Replacements in a minibinder against a blue copper domain

The target was a blue (type 1) copper domain-containing protein from a Solirubrobacterales bacterium, possibly just one domain of it. Every structure and binding effect described here was computed, and none was measured.

Target sequence: MAGKDNVEVLAMFPSTLHVKTGTTVSFAMSPLTGETHTATFGPAGYLKPLADSFNGPIPSPTAIYPSSPPGTPLTLNPASHGNGFANTGALDEDVTTPLPPGAKITFTKPGTYHYQCLIHPFMRGTVVVTG

Starting binder, 66 residues: VSDDPTVVAVMLDAAEEALRVVLDAAFRLVTGEPPEAIEVRGNVVTVTRRGRRYRYEITRRPRRRR

In silico complex, binder last:
């Protein structure tokens, strides 16, 4: 039968993650996905054009690439990038792609940090940092 | 770094026919243990581990091209 919809769970798990200040969170891909995702933090006005760039012929490099160079720890607090922006970049579980299967972010100040996939904006989560 | 344990968040992408396999892997990554039960009722998936319940919705989306 042609044209069957994708029927899947798409989620950030856990949907709300509670951690202490200074915690490093590892953002990992679930297995068996054929999809690329990002975990991207920042104000909605800043993220929207980045997410929208996936609808055009060339996605924004800011949306695709991580906020820090490979091997450099990514940290997050409200002053990051001047506006709270941090991006894992494109992640893919498929070892045949050049994309990493995960990324780590260290949260350095208390706060509520909302994030989303830029490719699948419905896919949202929250990291609550206390202590 | 810190002596805090590494905490995992998963970008969960589980096709309906692979829910058990994907949820087992995701819960092992996040909690260290697989779920005890996975129940599907309509579009809601309820996952139980150590008396806690996690709820997810199955989404129906047009097939992606990218």
């Amino acid at each position: 039968m042609a044209g069957k919809d994708n029927v899947e769970v798409l989620a950030m798990f856990p949907s709300t993650l509670h951690v202490k200040t200074g915690t490093t969170v590892s953002f990992a891909m679930s297995p068996l996905t054929g999809e690329t995702h990002t975990a991207t933090f920042g104000p909605a006005g800043y993220l929207k054009p980045l997410a929208d760039s996936f609808n055009g012929p060339i996605p924004s490099p800011t949306a695709i690439y991580p906020s820090s160079p490979p091997g450099t720890p990514l940290t997050l607090n409200p002053a990051s990038h001047g506006n709270g922006f941090a991006n894992t970049g494109a992640l893919d579980e498929d070892v045949t792609t050049p994309l990493p299967p995960g990324a780590k972010i260290t949260f350095t100040k208390p706060g509520t940090y909302h994030y989303q996939c830029l490719i699948h904006p419905f896919m949202r989560g929250t990291v609550v940092v206390t202590g | 770094v810190s002596d805090d344990p590494t905490v995992v968040a998963v970008m969960l992408d589980a096709a309906e026919e692979a829910l058990r396999v994907v949820l087992d892997a995701a819960f092992r990554l996040v909690t260290g243990e697989p779920p005890e039960a996975i129940e599907v009722r309509g579009n809601v998936v309820t996952v139980t581990r150590r008396g806690r319940r996690y709820r997810y919705e199955i989404t129906r989306r047009p097939r992606r091209r990218r």

The binder's first strand lay between two stretches of the target, making backbone hydrogen bonds with target V9 to F13 and with target S26 to S30. Along that strand, binder M11 sat among target M12, F27, M29 and L91, and binder D13 hydrogen-bonded to target T33 and H37. The helix that followed touched target V9, F13, P31 and L32, while the binder's last strand paired with target N6 and E8.

Each round started from the best design so far, the parent sequence, and was compared with it. Residues belong to the binder unless marked as the target's.

1. The first round made T6N and L12I. T6, in the opening loop, only grazed target T24 and S26, while L12, on the first strand, lay against target V9 and A11. The pair was predicted to bind better and became the parent sequence. N6 made no lasting contact, whereas I12 kept its backbone bond to target A11 and exchanged target V9 for F13. Isoleucine suits strands and may have fitted this face better, though neither replacement was tested alone.

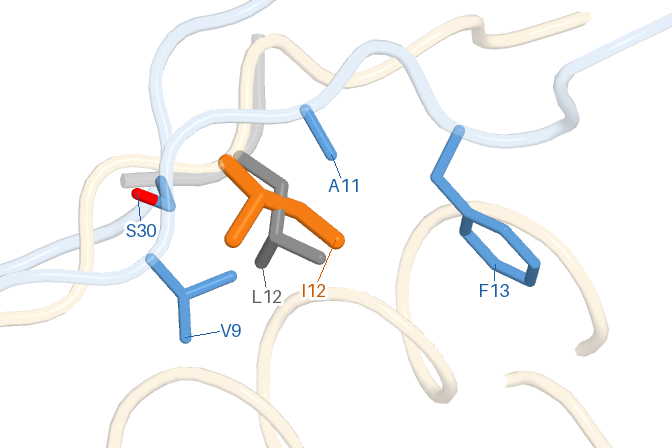
L12I beside target V9, A11 and F13, with the old side chain gray, the new one orange and target residues blue. Dashes in these pictures mark polar contacts in a single prediction; only those that persist from model to model count as bonds in the text.

2. Next came V7P, V8R and Y56N. V7 touched target L17 and T23 and bonded to the backbone of target S26, V8 brushed that same strand, and Y56, on the fourth strand, covered target V9 and A11. The variant came out far behind in the prediction. It had no reliable placement on the target, so no contacts explained the loss.

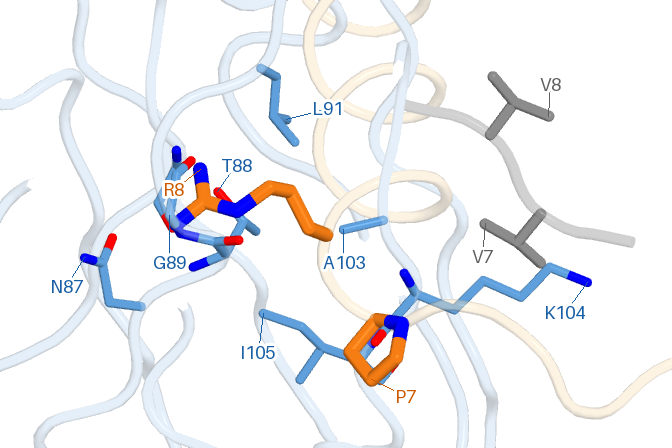
V7P and V8R, overlaid on the earlier pose, with target A39, N87, L91 and K104.

3. V8R was paired with L23I. V8 had only fleeting contact with target P14, S26 and A28, and L23, in the helix, had no regular partner. These replacements were predicted to impair binding severely. The binding position became uncertain, which the old residues' sparse contacts did not explain.

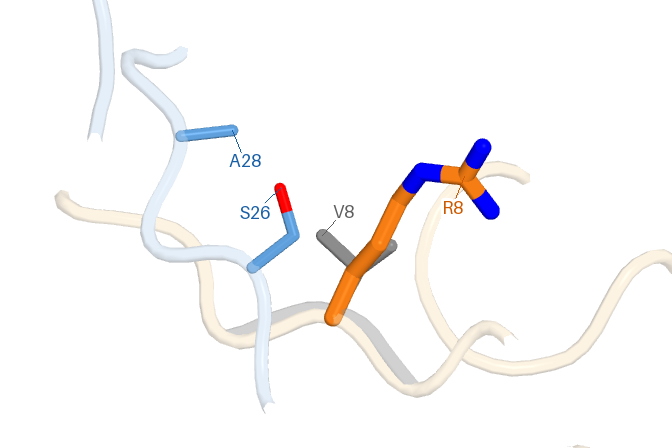
V8R with target S26 and A28.

4. This round combined E16L, F27A and I58R. E16, at the start of the helix, and I58, in a loop, both rested on target V7, while F27 met target F13. The design was predicted to bind much worse, with no dependable pose. Removing an aromatic ring and putting a charge beside a valine could each have cost nonpolar packing.

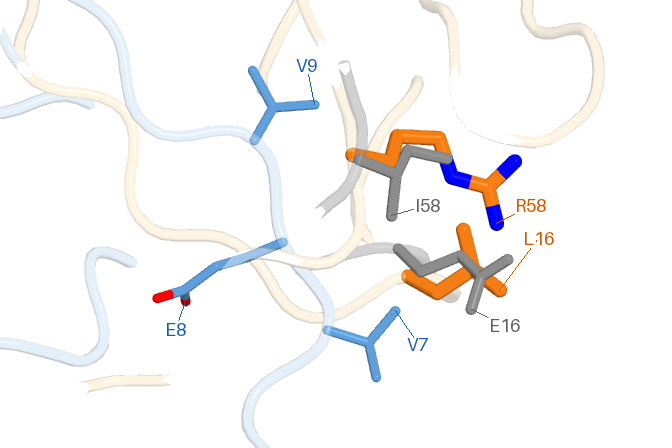
I58R and E16L, overlaid on the earlier pose, with target V7, E8 and V9.

5. V21N and R63Y altered the margins: V21 in the helix skimmed target L32, and R63 in the tail skimmed target K4, D5 and N6. The prediction put this variant far behind. N21 lost its faint contact and Y63 remained loosely placed, changes too small to account for the result.

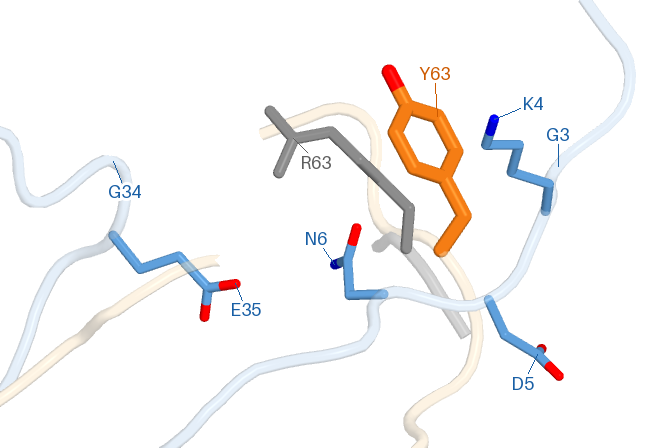
R63Y with target G3, K4, D5 and N6.

6. M11Q, D13N and V30M were made together. M11 filled the hydrophobic site around target M12, F27, M29 and L91, D13 hydrogen-bonded to target H37 and the G34–E35 backbone, and V30 in the helix touched target F13 and P14. Predicted binding was far worse. The pose shifted, Q11 gave up the hydrophobic site, N13 bonded to target E8 and H37, and M30 retained only target P14. A polar amide was probably a poor substitute for methionine, though all three may have contributed.

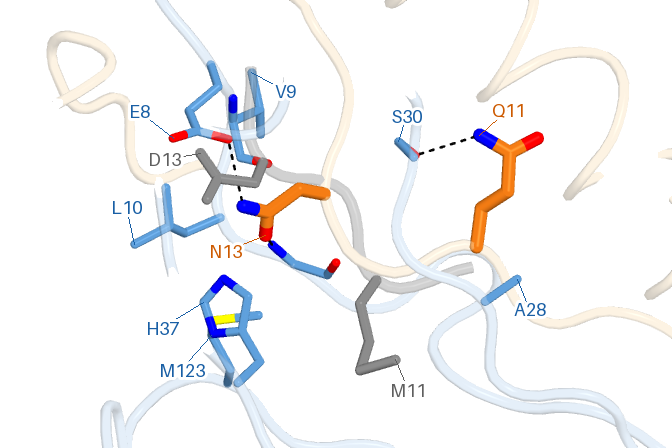
D13N and M11Q with target E8, A11, S30 and H37.

7. The next replacements were A14F and R63D. A14, on the first strand, paired through its backbone with target V9, and R63 hovered near target K4 to N6. Together they were predicted to impair binding greatly, and no convincing complex emerged. A phenyl ring may have crowded the strand pairing, and D63 could have been repelled by target D5.

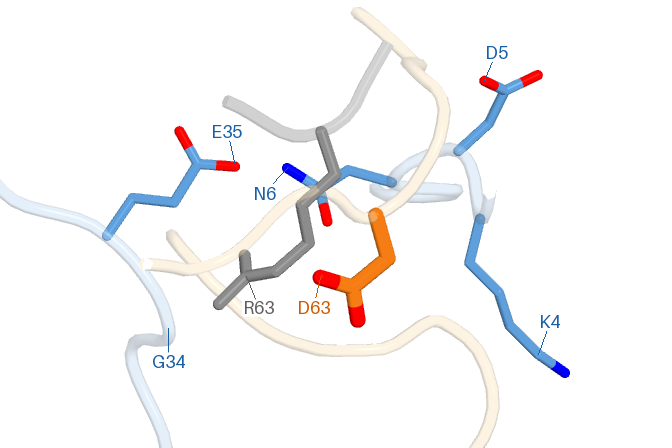
R63D, overlaid on the earlier pose, with target K4, D5, N6 and E35.

8. I12V, L19I and V30A kept all three positions nonpolar. I12 touched target A11 and F13, L19 in the helix touched target V9, and V30 touched target F13 and P14. This combination came out far behind in the prediction. V12 and I19 held the same partners, but A30 scarcely reached target F13, and T31 and Y54 lost it. Thinner cover over that ring was a possible cause, although Y56 gained contact with it.

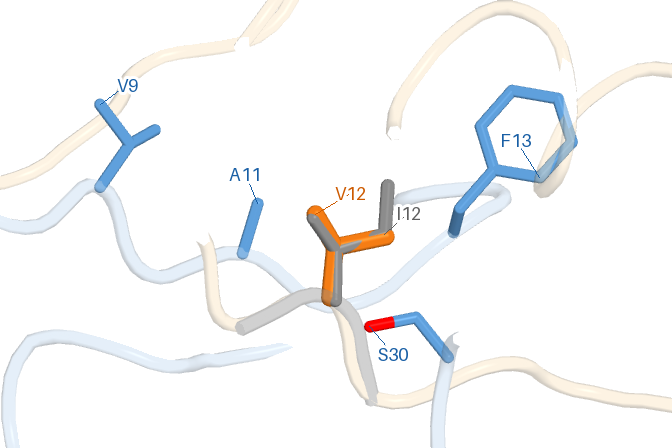
I12V with target V9, A11 and F13.

9. Here V30A accompanied A14V and L29Y. V30 lay on target F13 and P14, A14 bonded to the backbone of target V9, and L29 in the helix just reached target M29. The variant was predicted to bind far worse. Its placement was unresolved, so crowding at 14 and lost packing at 30 remained guesses.

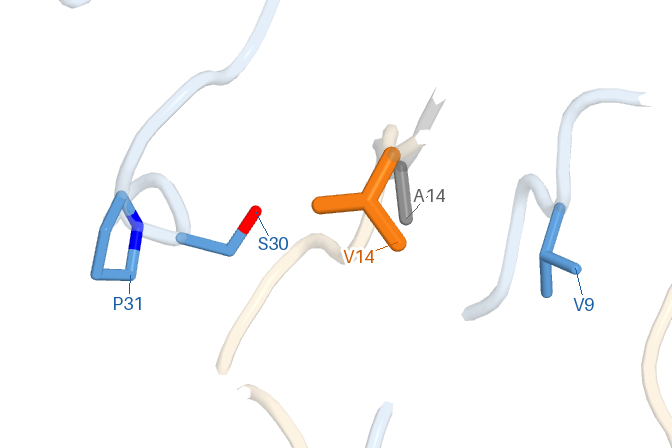
A14V with target V9, S30 and P31.

10. V7L and A14Y enlarged residues near either end of the first strand, where V7 met target L17 and T23 and A14 paired with target V9. A large loss of binding was predicted, with no trustworthy pose. As with phenylalanine and valine, the extra bulk at 14 may have been hard to accommodate.

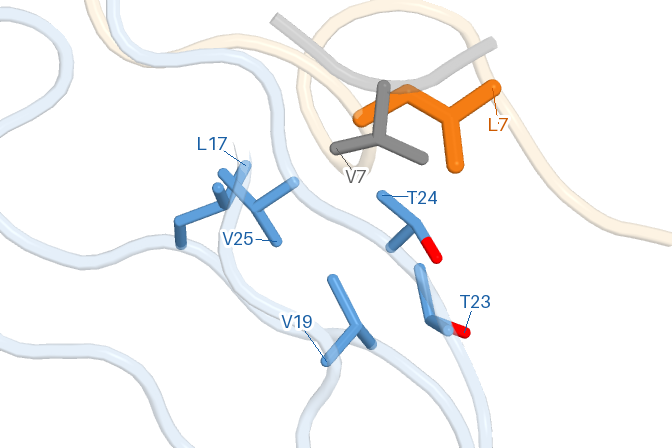
V7L with target L17, V19 and T23.

11. L19I, R60L and R65Q followed. L19 rested on target V9, R60 on the last strand formed a salt bridge with target D5, and R65 had no stable contact. The design was predicted to bind much worse. I19 kept target V9 and Q65 stayed free, while L60 moved onto target V7. The missing salt bridge may have mattered, but L19I had also been present in round 8.

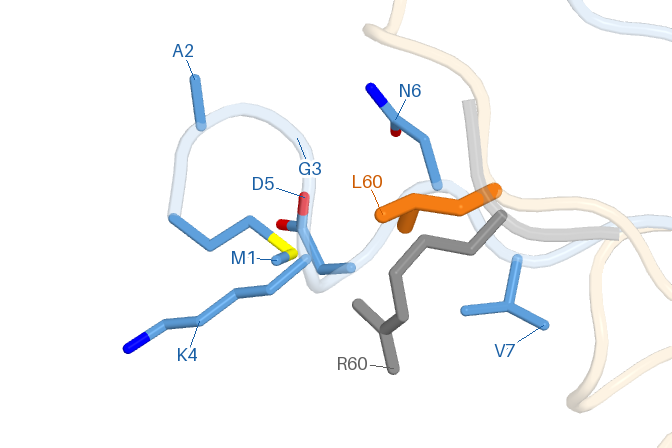
R60L with target K4, D5, N6 and V7.

12. This round made D4E and E16Y. D4, in the opening loop, had no consistent partner, whereas E16 lay against target V7 and bonded to its backbone. The pair came out far behind in the prediction and lacked a credible pose. Like leucine earlier, tyrosine removed a negative charge that may have stabilized the start of the helix.

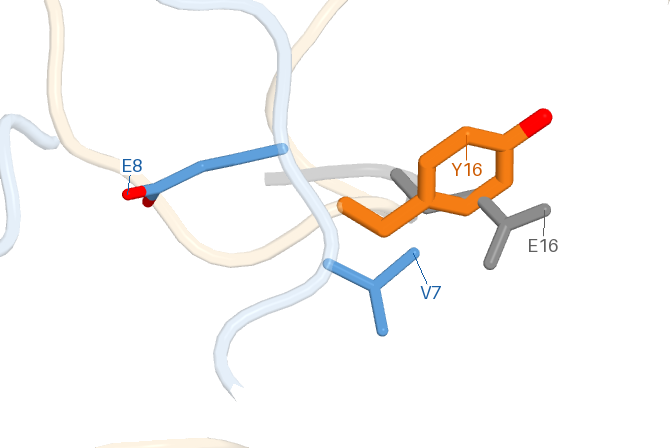
E16Y, overlaid on the earlier pose, with target V7 and E8.

13. A25E, V45S and R61M touched three separate regions. A25 in the helix sat on target P31, V45 on the third strand grazed target V9, and R61 on the last strand formed salt bridges with target E8 and E35. They were predicted to impair binding severely. The pose shifted, E25 and S45 made no lasting contacts, and M61 touched target L10 but had no charge to offer the glutamates. Losing both charge pairing and nonpolar contact was a plausible cause.

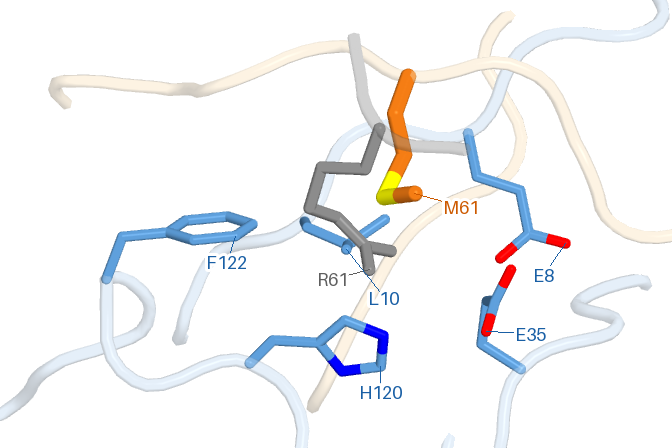
R61M, with the old binder overlaid on the new pose, beside target E8, L10, E35 and F122.

14. A14V was combined with V40L and Y56I. A14 paired with target V9, V40 on the second strand had no regular target contact, and Y56 covered target V9 and A11. The variant was predicted to bind worse. V14 kept the backbone bond and reached target L32, while I56 moved to target F13 and L40 stayed out of contact. V22 lost target L32, so valine at 14 may have fitted only at a neighbor's expense.

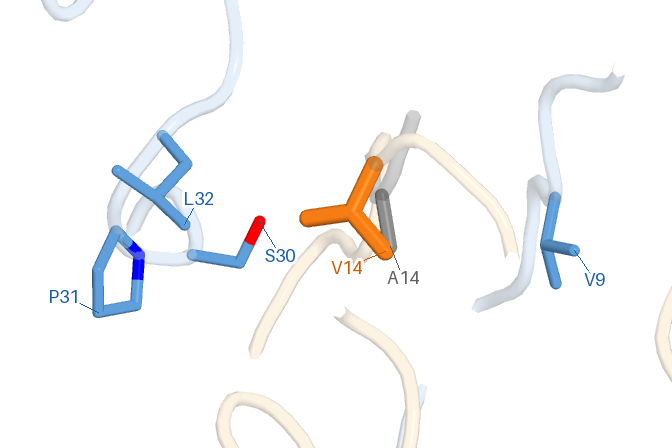
A14V with target V9, S30, P31 and L32.

15. A14V was then joined by V30D, altering the residue paired with target V9 and the one lying on target F13 and P14. The prediction placed the pair far behind, without a settled binding position. Aspartate would probably have been costly to bury against those nonpolar rings, and valine may again have crowded position 14.

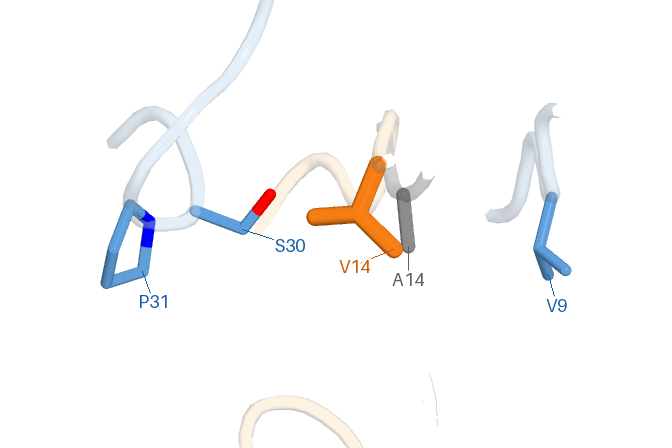
A14V with target V9, S30 and P31.

16. This round made M11L, A26W and Y56L. M11 occupied its hydrophobic site, A26 in the helix brushed target F13, and Y56 lay over target V9 and A11. The set was predicted to impair binding. In a shifted pose, L11 kept most of its site but exchanged target L91 for H37. W26 and L56 both met target F13, while V30 lost it and the helix released target P31 and L32. The tryptophan may have displaced the helix.

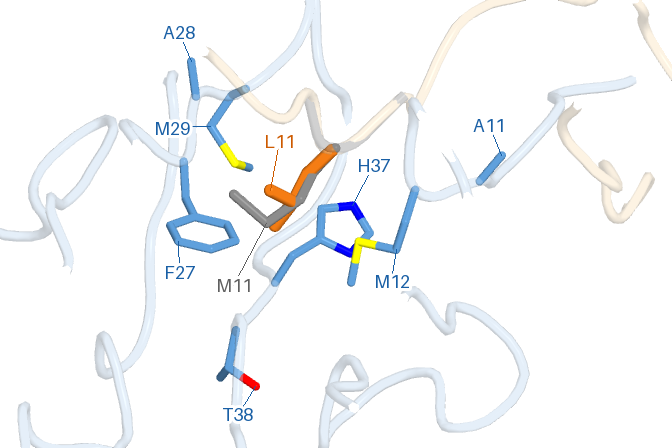
M11L with target M12, F27, M29 and H37.

17. A15P, L23I and Y56N came next. A15, just before the helix, skimmed target V7 and E8, L23 had no regular partner, and Y56 covered target V9 and A11. The variant came out ahead in the prediction and became the parent sequence. P15 met target L32, and I23, A26 and V47 all touched target F13. N56 hydrogen-bonded to target S15 and to the backbone of target M12 and S15. An amide could satisfy that exposed backbone as isoleucine and leucine could not, but Y56N and L23I had each appeared in losing variants, so the benefit seemed to depend on the combination.

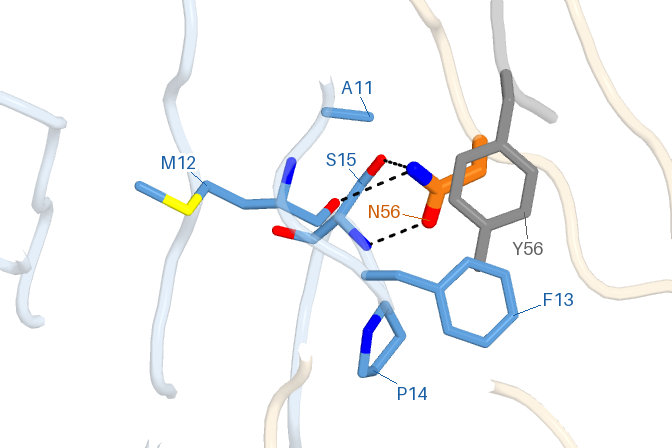
Y56N, with the old binder overlaid on the new pose, beside target M12, F13, P14 and S15.

18. The new parent sequence received A9G, E16F and R65E. A9, on the first strand, touched target F27 and paired with target S26 and A28, E16 rested on target V7, and R65 was free. This design was predicted to bind far worse. G9 kept its backbone bonds, but both it and M11 lost target F27. F16 added target V9, and E65 remained free. Glycine may have loosened the strand, while position 16 had once more lost its charge.

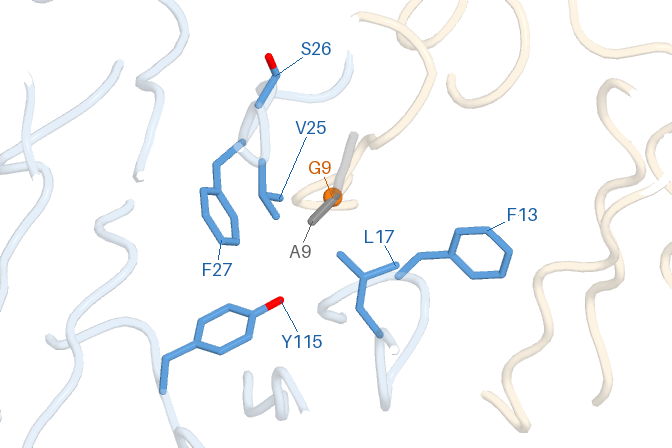
A9G with target V25, S26 and F27.

19. V7P and V8R returned, this time with E57P. V7 touched target L17 and T23, V8 loosely bordered target V25 and S26, and E57 on the fourth strand grazed target A11 and S15. The trio was predicted to improve binding and was kept. P7 met target V19 and T23 and preserved the backbone bond to target S26, while R8 and P57 stayed peripheral. M11 regained target M29 and reached target M123, although N56 lost a hydrogen bond to target S15. The prolines may have stiffened a favorable shape. Since V7P, V8R and Y56N had fared so badly in round 2, the surrounding sequence evidently mattered.

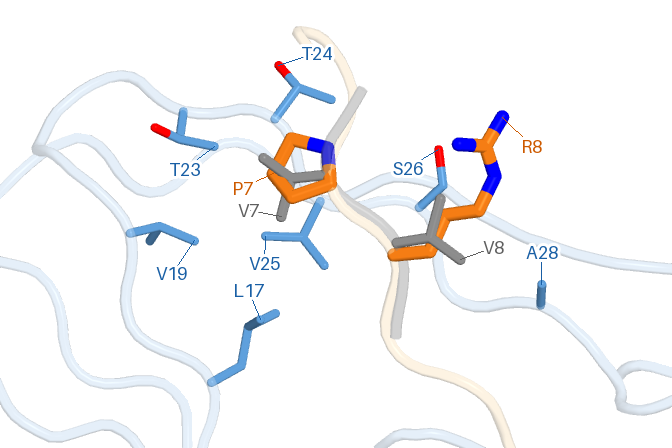
V7P and V8R with target L17, V19, T23 and S26.

The round 19 design was the best overall, carrying T6N, V7P, V8R, L12I, A15P, L23I, Y56N and E57P. It was predicted to bind far better than the starting design, with a confidently modelled interface.

Final binder: VSDDPNPRAVMIDAPEEALRVVIDAAFRLVTGEPPEAIEVRGNVVTVTRRGRRYRNPITRRPRRRR

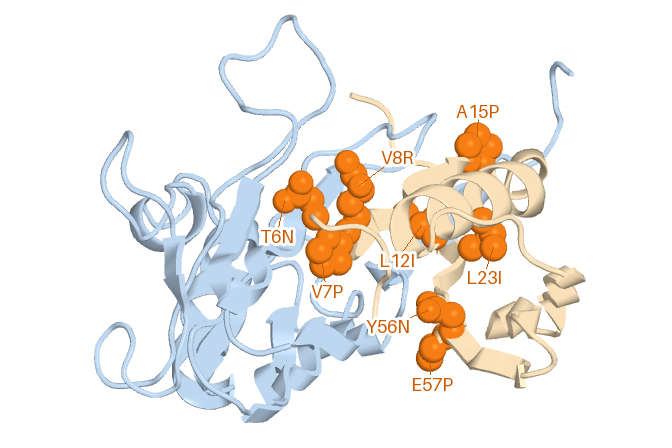
The whole final complex, with the target pale blue, the binder pale orange and side chains that differ from the start as orange spheres.

The predictions favored a binder whose first strand paired with the target on both edges, with alanine at 9 against target F27, methionine at 11 in the site lined by target M12, F27, M29, L91 and M123, aspartate at 13 bonding to target H37, and a small residue at 14. They also favored nonpolar cover for target F13 from I12, I23, A26, F27, V30 and V47. In the final setting, asparagine at 56 served the backbone near target S15, prolines suited 7, 15 and 57, and the last strand, including R61, paired along target E8 to L10.

Designs were predicted to bind worse whenever they enlarged A14, made E16 hydrophobic, replaced M11, L19 or V30, or removed an arginine from the tail end. Those are the changes to avoid first, but every round changed several residues at once, so each preference remained an inference from combinations.